# Fitting a minibinder to PhyH, side chain by side chain

An aspartate sits on a helix near the C-terminal end of PhyH, a phytanoyl-CoA dioxygenase from Actinomycetes, placing a negative charge in a stretch rich in leucine and alanine. That stretch and several nearby loops formed the target site for a 68-residue, three-helix minibinder.

Target sequence: MHNTSHVLDAIRLARDGFCVTRSEFPEDLRAALIADAGRHTFTTPHAHVGGAFAMTSLEHQDRAPGRASGWIGDAASAAGLGAFAPNEASYQRYLPGGNGIPPHRDQRYYASYIAIITLQGTATFAIHASRNHRDVVEQWTTQPGEVIFLRGWQPGQPHDPRPYHRIDPPVDVPRLMFQLRHNLAASTPPSPLLAELTDTEVLQAAELAATRPAQRT

Starting binder: QNEFELFEIIFDRARRILEMIKKRFPGDSPENRRRRKRIFKFALIIFGDKLGVDFEDDFIDDFLDRLA

Predicted complex (target, then binder):
Amino acid sequence: MHNTSHVLDAIRLARDGFCVTRSEFPEDLRAALIADAGRHTFTTPHAHVGGAFAMTSLEHQDRAPGRASGWIGDAASAAGLGAFAPNEASYQRYLPGGNGIPPHRDQRYYASYIAIITLQGTATFAIHASRNHRDVVEQWTTQPGEVIFLRGWQPGQPHDPRPYHRIDPPVDVPRLMFQLRHNLAASTPPSPLLAELTDTEVLQAAELAATRPAQRT
Amino acid sequence: QNEFELFEIIFDRARRILEMIKKRFPGDSPENRRRRKRIFKFALIIFGDKLGVDFEDDFIDDFLDRLA
């Protein structure tokens, strides 16, 4: 019963920091995720960048988000990637004529892997070597049922090896996707981390750094 | 979900830091404008280190434009 249609390309993921499993995500589970997304109220973050999003829960493994997490975990295990234990799940919706997200990397507190399941619509997804829009490594038009895997942050390396990624706004119909991430900071929100430094301490450190010669050592 | 979502979290604080920089290095000379921008860039790098985010130059420039 097992065939290679479920296996993610672990060689590509290790080498390039991303891979795509095309048309392999179960259609009944994709439909269940679409229905689950319809139960949520979506929030638009900043007006100039990004799609609307809705957080959802992985707590109930018999519901669509939990079932999708299980399927992704099984795919990762079959590929020999070790444990992928996502603790954060969200939907994102992008509208025609709206905004996409320029080339970026997710925050470093997202570890392991990031899985993005295309639920509805199509849009251009791109991998970049830098934030520069010209530095395209690969781009394609996403299709429903595709799963994109991206490398998460791995500490202990001198440089961040993760590629940049971009999503353009869709042309004709909305894009809907489901995202799984492993948030190492889930119990430590960003605001308390920022409060560890006062505005005066930040300014003093920034001023000192700004007087140093601009060179790499 | 990404560093652009962090904009709202740091917006008011980044505004306060920029005002402190303007008080410390007042005036409209090109030298003071470059100095203020450089100090602000390092302030955002310090925030990025705390948040696990790499704020790069073109993001910092866009962020400065939005604060203006």

Each variant was made from the best binder so far, called the reference, and compared with it. All structures and outcomes were computed, and none was confirmed by experiment.

## 1. Q1D and I17E

The binder's N-terminal Gln1 only grazed the target's loops, while Ile17, in helix 1, rested against target Asp199 and Val202. With Q1D and I17E, this was likely a far poorer binder than the reference.

No reliable binding pose emerged. Glutamate beside target Asp199 would plausibly replace packing with charge repulsion, although either mutation could have been responsible.

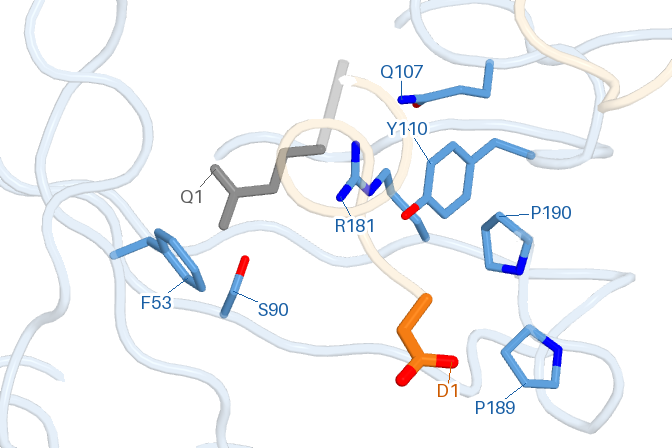
Q1D laid onto the reference pose near target Gln107, Tyr110 and Arg181, with the old side chain gray, the new one orange and target residues blue. Throughout, dashed lines are the polar contacts of just the one model drawn; some don't hold up in repeat predictions, and the text doesn't count them.

## 2. F25Y

Binder Phe25, in the loop after helix 1, lay against target Glu207. F25Y, which adds a hydroxyl to the ring, seemed unfavorable to predicted binding when placed in this reference.

The variant could not be positioned with confidence, and the contacts do not explain why so small a change mattered.

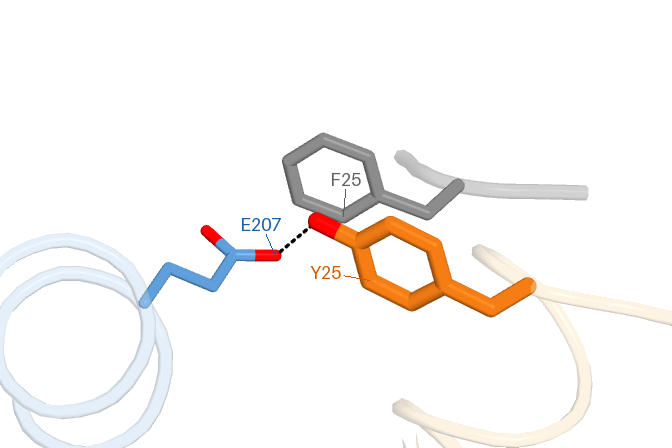
F25Y beside target Glu207.

## 3. R13S

Arg13, in binder helix 1, formed a salt bridge with target Asp199 and hydrogen-bonded to the backbone of Leu194 and Leu197. Given R13S, the binder was predicted to bind the target worse.

Its placement became uncertain. Serine is short and uncharged, so it probably could not replace an arginine that reached both an acid and backbone carbonyls.

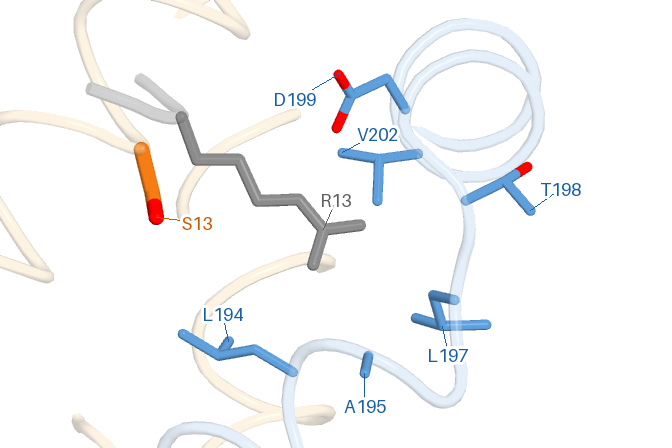
R13S laid onto the reference pose, with target Leu194, Leu197 and Asp199.

## 4. Q1I and R13L

Q1I and R13L put hydrophobic side chains in place of the lightly engaged Gln1 and the arginine paired with target Asp199. The binder was expected to bind less tightly.

Again there was no dependable pose. Leucine, like serine, lacks arginine's charged tip, which suggests a shared cause, though Q1I may have contributed.

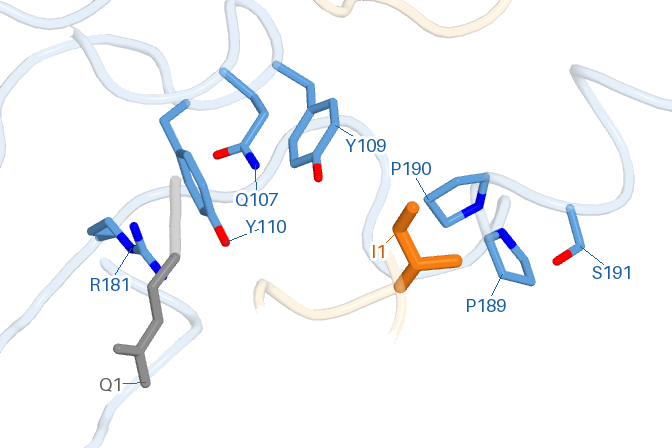
Q1I laid onto the reference pose, with target Gln107, Tyr109, Tyr110 and Pro190.

## 5. F47N and R66N

Phe47, in binder helix 2, packed against target Leu194 and Val202, while Arg66, in helix 3, brushed target His48 and Val49. F47N and R66N likely made a much poorer binder than the reference.

The modelled complex was too uncertain to read. Swapping an aromatic ring for a small polar amide on a hydrophobic patch is the likelier cause, but neither mutation was tried alone.

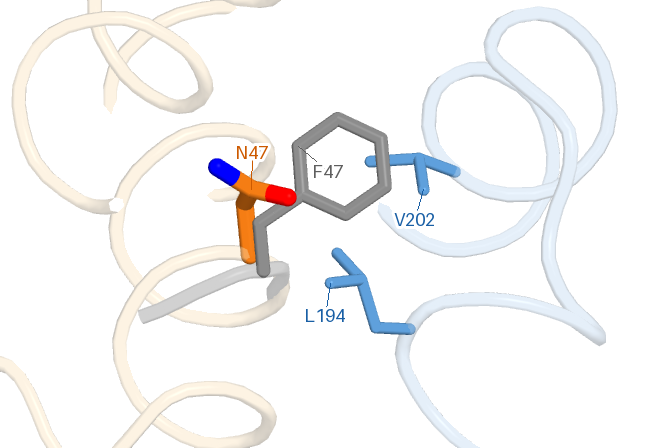
F47N beside target Leu194 and Val202.

## 6. L6V and K50R

Leu6, in binder helix 1, touched target Gln107. Lys50, in helix 2, paired with target Glu196 and leaned on Leu197. Together, L6V and K50R appeared strongly favorable to predicted binding, and this variant replaced the starting design as the reference.

Val6 now met target Tyr109. Arg50 kept the lysine's contacts, added packing against target Leu193 and Leu194, and hydrogen-bonded to the Leu193 backbone. The binder's N-terminus also rearranged: Gln1 gained backbone hydrogen bonds to target Asn183 and Ala185, while Asn2 let go of target His104 and Gln107, and Glu3 of target Arg131. Arginine's longer reach and the resettled terminus may both have helped.

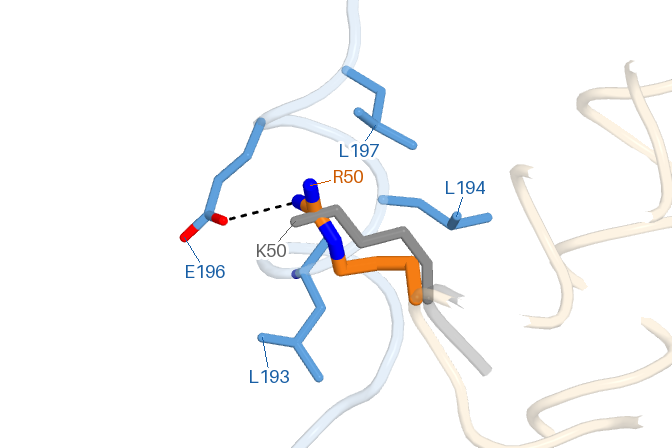
K50R with target Leu193, Leu194, Glu196 and Leu197.

## 7. E5K and E56N

Glu5, in binder helix 1, scarcely reached target Pro190, whereas the binder's loop residue Glu56 packed against target Arg131 and formed a salt bridge with it. Given E5K and E56N, the binder was predicted to bind far worse.

No trustworthy pose was found. Asparagine cannot keep that salt bridge, and both mutations make the binder more positive, which may suit the target's arginine-bearing loops poorly.

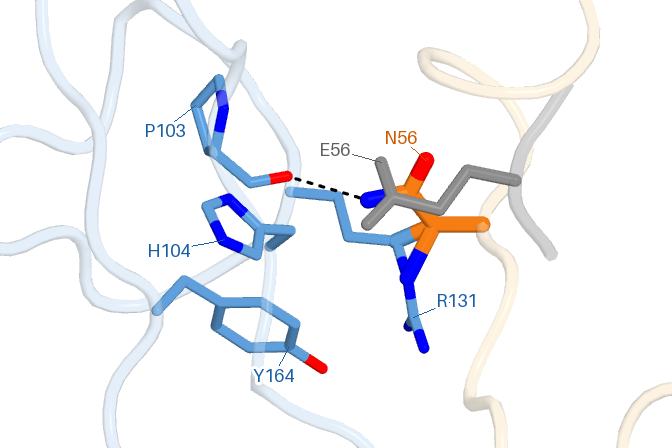
E56N with target His104, Arg131 and Tyr164.

## 8. R50M and L51I

In binder helix 2, Arg50 engaged target Glu196 and the surrounding leucines, and Leu51 nestled against target Pro190, Leu193 and Leu194. With R50M and L51I, the binder was expected to bind much less tightly.

The prediction gave no clear arrangement. Methionine lacks arginine's charge and hydrogen-bond donors, and isoleucine branches closer to the backbone than leucine, so either could have spoiled the fit.

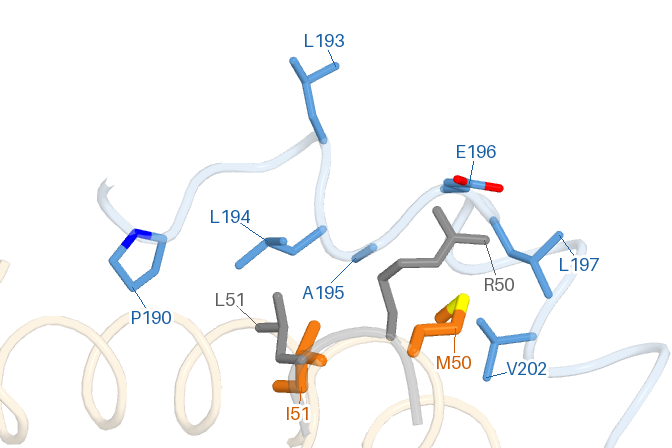
R50M and L51I with target Pro190, Leu193, Leu194, Glu196 and Leu197.

## 9. F7D and I9E

In binder helix 1, Phe7 skimmed target Gln107, and Ile9 sat against target Pro190, Ser191 and Leu194. F7D and I9E likely produced a far poorer binder than the reference.

The binder had no convincing placement. Burying a carboxylate is costly, so glutamate on that largely nonpolar patch is a reasonable suspect, as is the loss of the Phe7 ring.

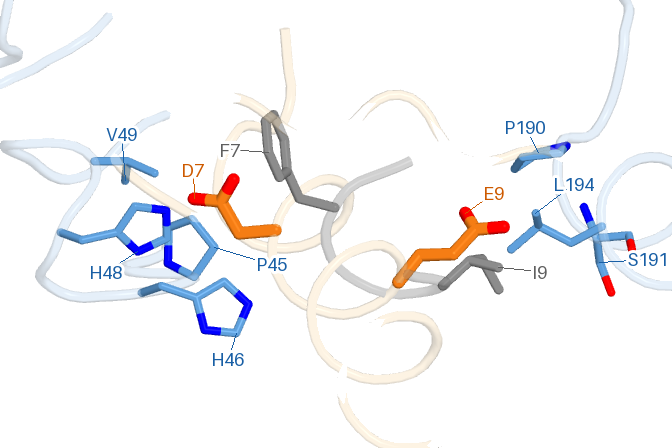
I9E and F7D laid onto the reference pose, with target His46, Pro190, Ser191 and Leu194.

## 10. R24K and E56T

Arg24, at the end of binder helix 1, formed a salt bridge with target Glu207, as binder Glu56 did with target Arg131. Placed in the reference, R24K and E56T seemed unfavorable to predicted binding.

Lys24 preserved its salt bridge, whereas Thr56 kept only packing. The pose shifted, with binder Leu51 reaching target Tyr109 and Gln1 losing backbone hydrogen bonds to target Asn183, Ala185 and Ala186. As in variant 7, losing the charge at position 56 may have mattered, though neither variant isolated it.

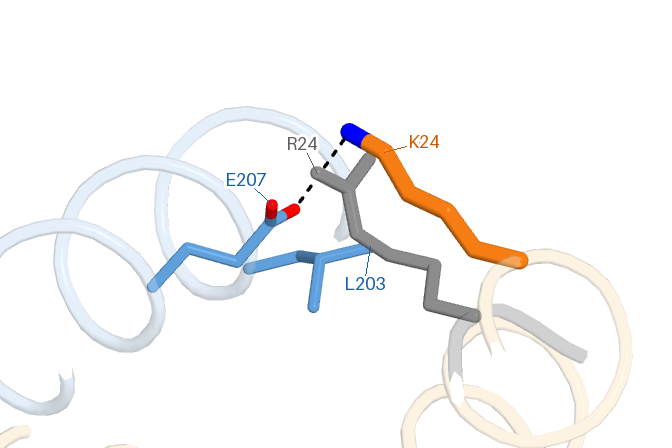
R24K beside target Leu203 and Glu207.

## 11. Q1M

Binder Gln1 by now lay among target Tyr109, Ala185 and Pro190, its backbone hydrogen-bonded to target Asn183, Ala185, Ala186 and Thr188. Given Q1M, the binder was predicted to bind better, and the mutation was carried forward.

Met1 retained those contacts and extended its packing to target Thr188 and Leu193. A flexible, nonpolar side chain probably filled this pocket better than an amide. Elsewhere, binder Glu8 gained a hydrogen bond to the backbone of target His46, while binder Asp49 lost its salt bridge with target Arg108.

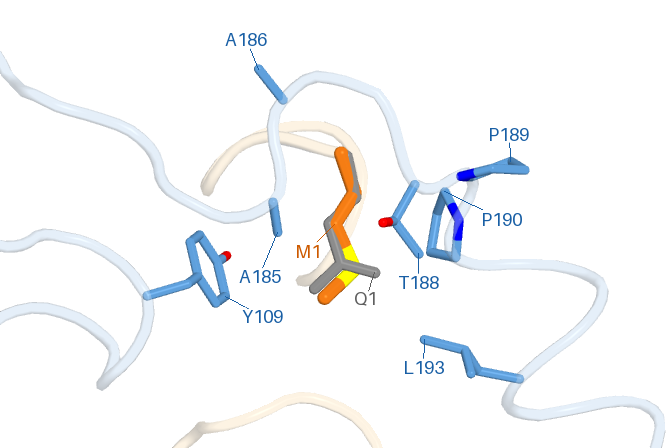
Q1M with target Tyr109, Ala185, Thr188, Pro190 and Leu193.

## 12. I10V and F25Y

Ile10, in binder helix 1, made only glancing contact with target Leu194, and Phe25 still rested on target Glu207. With I10V and F25Y, the binder was expected to bind more tightly, and it became the reference.

Val10 remained peripheral, while Tyr25 kept the packing and added a hydrogen bond to target Glu207. Some hydrogen bonds disappeared elsewhere, including that from binder Arg50 to target Leu193. The new hydroxyl may have helped, but F25Y alone fared worse in variant 2, so any benefit seems to depend on I10V or the mutations kept in between.

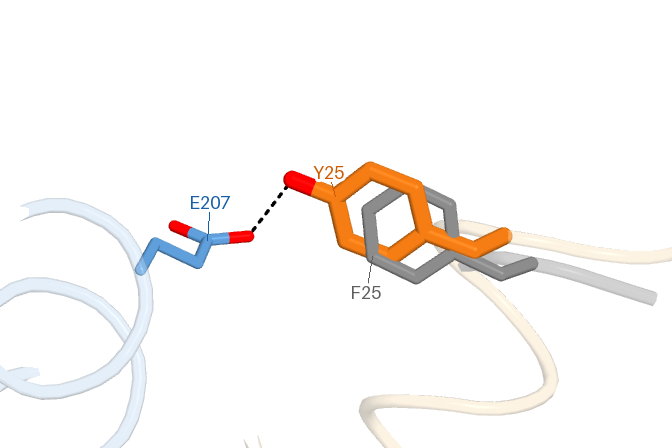
F25Y next to target Glu207.

## 13. N2T and G48A

Binder Asn2 hovered near target residues including Glu88 and Tyr109, and Gly48, in helix 2, just reached target Arg108. N2T and G48A likely made a poorer binder than the reference.

Thr2 settled against target Glu88, and Ala48 made no consistent target contact. Binder Met1, Glu3 and Val6 lost their packing on target Leu193, Gln107 and Tyr109, respectively, suggesting a disturbed N-terminal fit. Binder Glu56 gained a salt bridge with target Arg105 but also approached the like-charged Asp160.

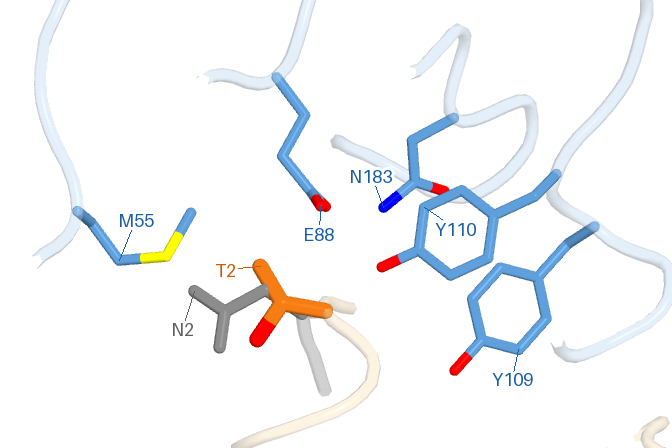
N2T with target Met55, Glu88, Tyr109, Tyr110 and Asn183.

## 14. F42P and D62E

Phe42, in binder helix 2, covered target Ala206, Ala209 and Ala210, while Asp62, in helix 3, grazed target His48. F42P and D62E appeared unfavorable to predicted binding.

Pro42 no longer reached target Ala210, and Glu62 only brushed target Pro102 and Arg131. Binder Tyr25 also parted from target Glu207, and Phe7 from target Ala47. Proline offers less surface than phenylalanine and interrupts a helix's hydrogen bonding, making it the more plausible cause.

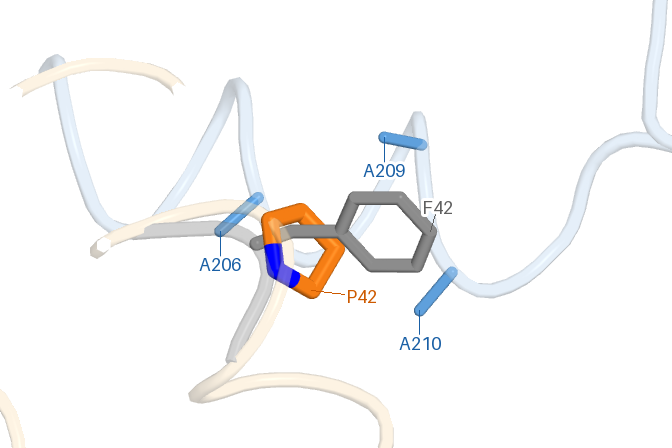
F42P with target Ala206, Ala209 and Ala210.

## 15. D49L and L51F

In binder helix 2, Asp49 lightly touched target Arg108, and Leu51 fitted against target Pro190, Leu193 and Leu194. Given D49L and L51F, the binder was predicted to bind far worse.

The binder shifted: Leu49 packed against target Leu194, Phe51 merely skimmed target Thr188 and Pro190, and Met1 lost its packing on target Tyr109 and Ala185. The ring may have been too bulky for leucine's place, or the new leucine may have encouraged a different pose.

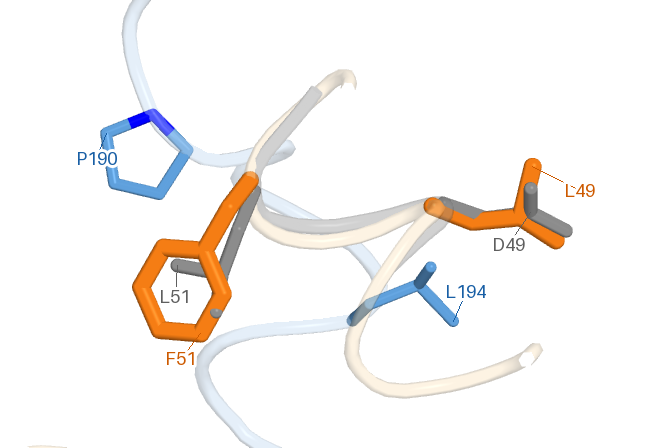
L51F and D49L with target Pro190 and Leu194, the earlier binder laid onto the variant's pose.

## 16. F11N

Phe11, in binder helix 1, lay against His46 in a target loop. With F11N, the binder was expected to bind much less tightly.

Asn11 found no lasting partner on the target. Although binder Asp49 regained its salt bridge with target Arg108, Met1 lost its packing on target Tyr109 and Leu193, and Glu3 came close to target Glu88. The ring resting on histidine probably helped position the whole N-terminal end.

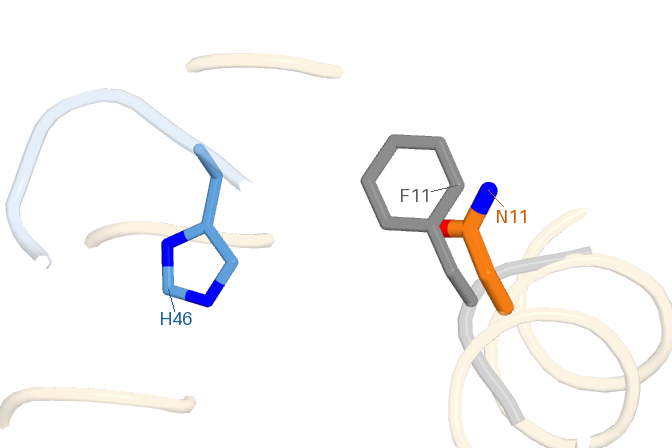
F11N beside target His46.

## 17. I17R and I46F

Binder Ile17 touched target Asp199 and Val202, and Ile46, in binder helix 2, lay on target Ala205 and Ala206. I17R and I46F likely gave a far poorer binder than the reference.

Arg17 formed a salt bridge with target Asp199 but left Val202, and Phe46 moved to target Leu197. The pose changed, and binder Met1 traded backbone hydrogen bonds with target Asn183 and Ala185 for bonding to Gln107. The larger side chains may have pried apart closely fitted helices, at a cost the new salt bridge could not repay.

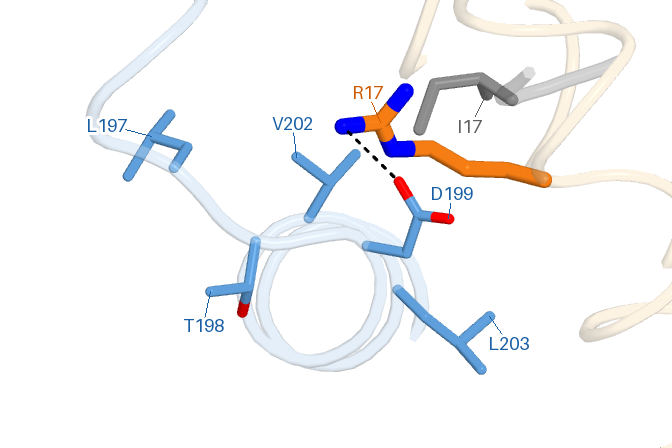
I17R with target Leu197, Asp199, Val202 and Leu203.

## What this target wants from a binder

The best design overall was variant 12, carrying Q1M, L6V, I10V, F25Y and K50R. It had a confidently modelled interface and was predicted to bind far better than the start.

Final binder: MNEFEVFEIVFDRARRILEMIKKRYPGDSPENRRRRKRIFKFALIIFGDRLGVDFEDDFIDDFLDRLA

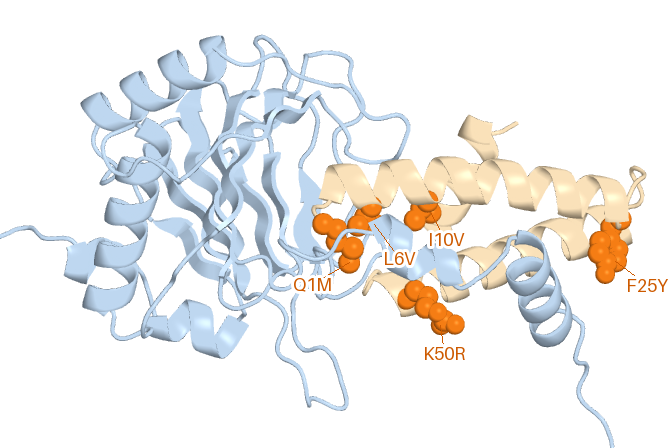
The final complex, with the target pale blue, the binder pale orange and side chains that differ from the start as orange spheres.

The predictions favor closely fitted hydrophobic side chains along the target's helical stretch from Pro190 to Ala210. Binder Ile9, Phe47 and Leu51 surrounded target Leu194, Ile17 met target Val202, and Phe42 and Ile46 covered the target's alanines. Variants that put charge, a polar amide, proline or extra bulk at these positions all fared worse, although each carried a second mutation.

Around that core, they favor long, charged side chains. The clearest case is binder Arg13, which reached both target Asp199 and the nearby backbone, so short or nonpolar replacements are best avoided. Arginine at binder position 50 and glutamate at 56 have support only from paired mutations. Binder Tyr25 can hydrogen-bond to target Glu207, but its value appears to depend on the surrounding sequence.

At the target's loops, the predictions favor methionine at binder position 1, between target Tyr109 and Leu193, and an aromatic ring at position 11, against target His46. Single mutations support both. Several poorer variants loosened Met1 from far along the chain, so avoid buying a new local contact at the price of unseating the binder's N-terminus.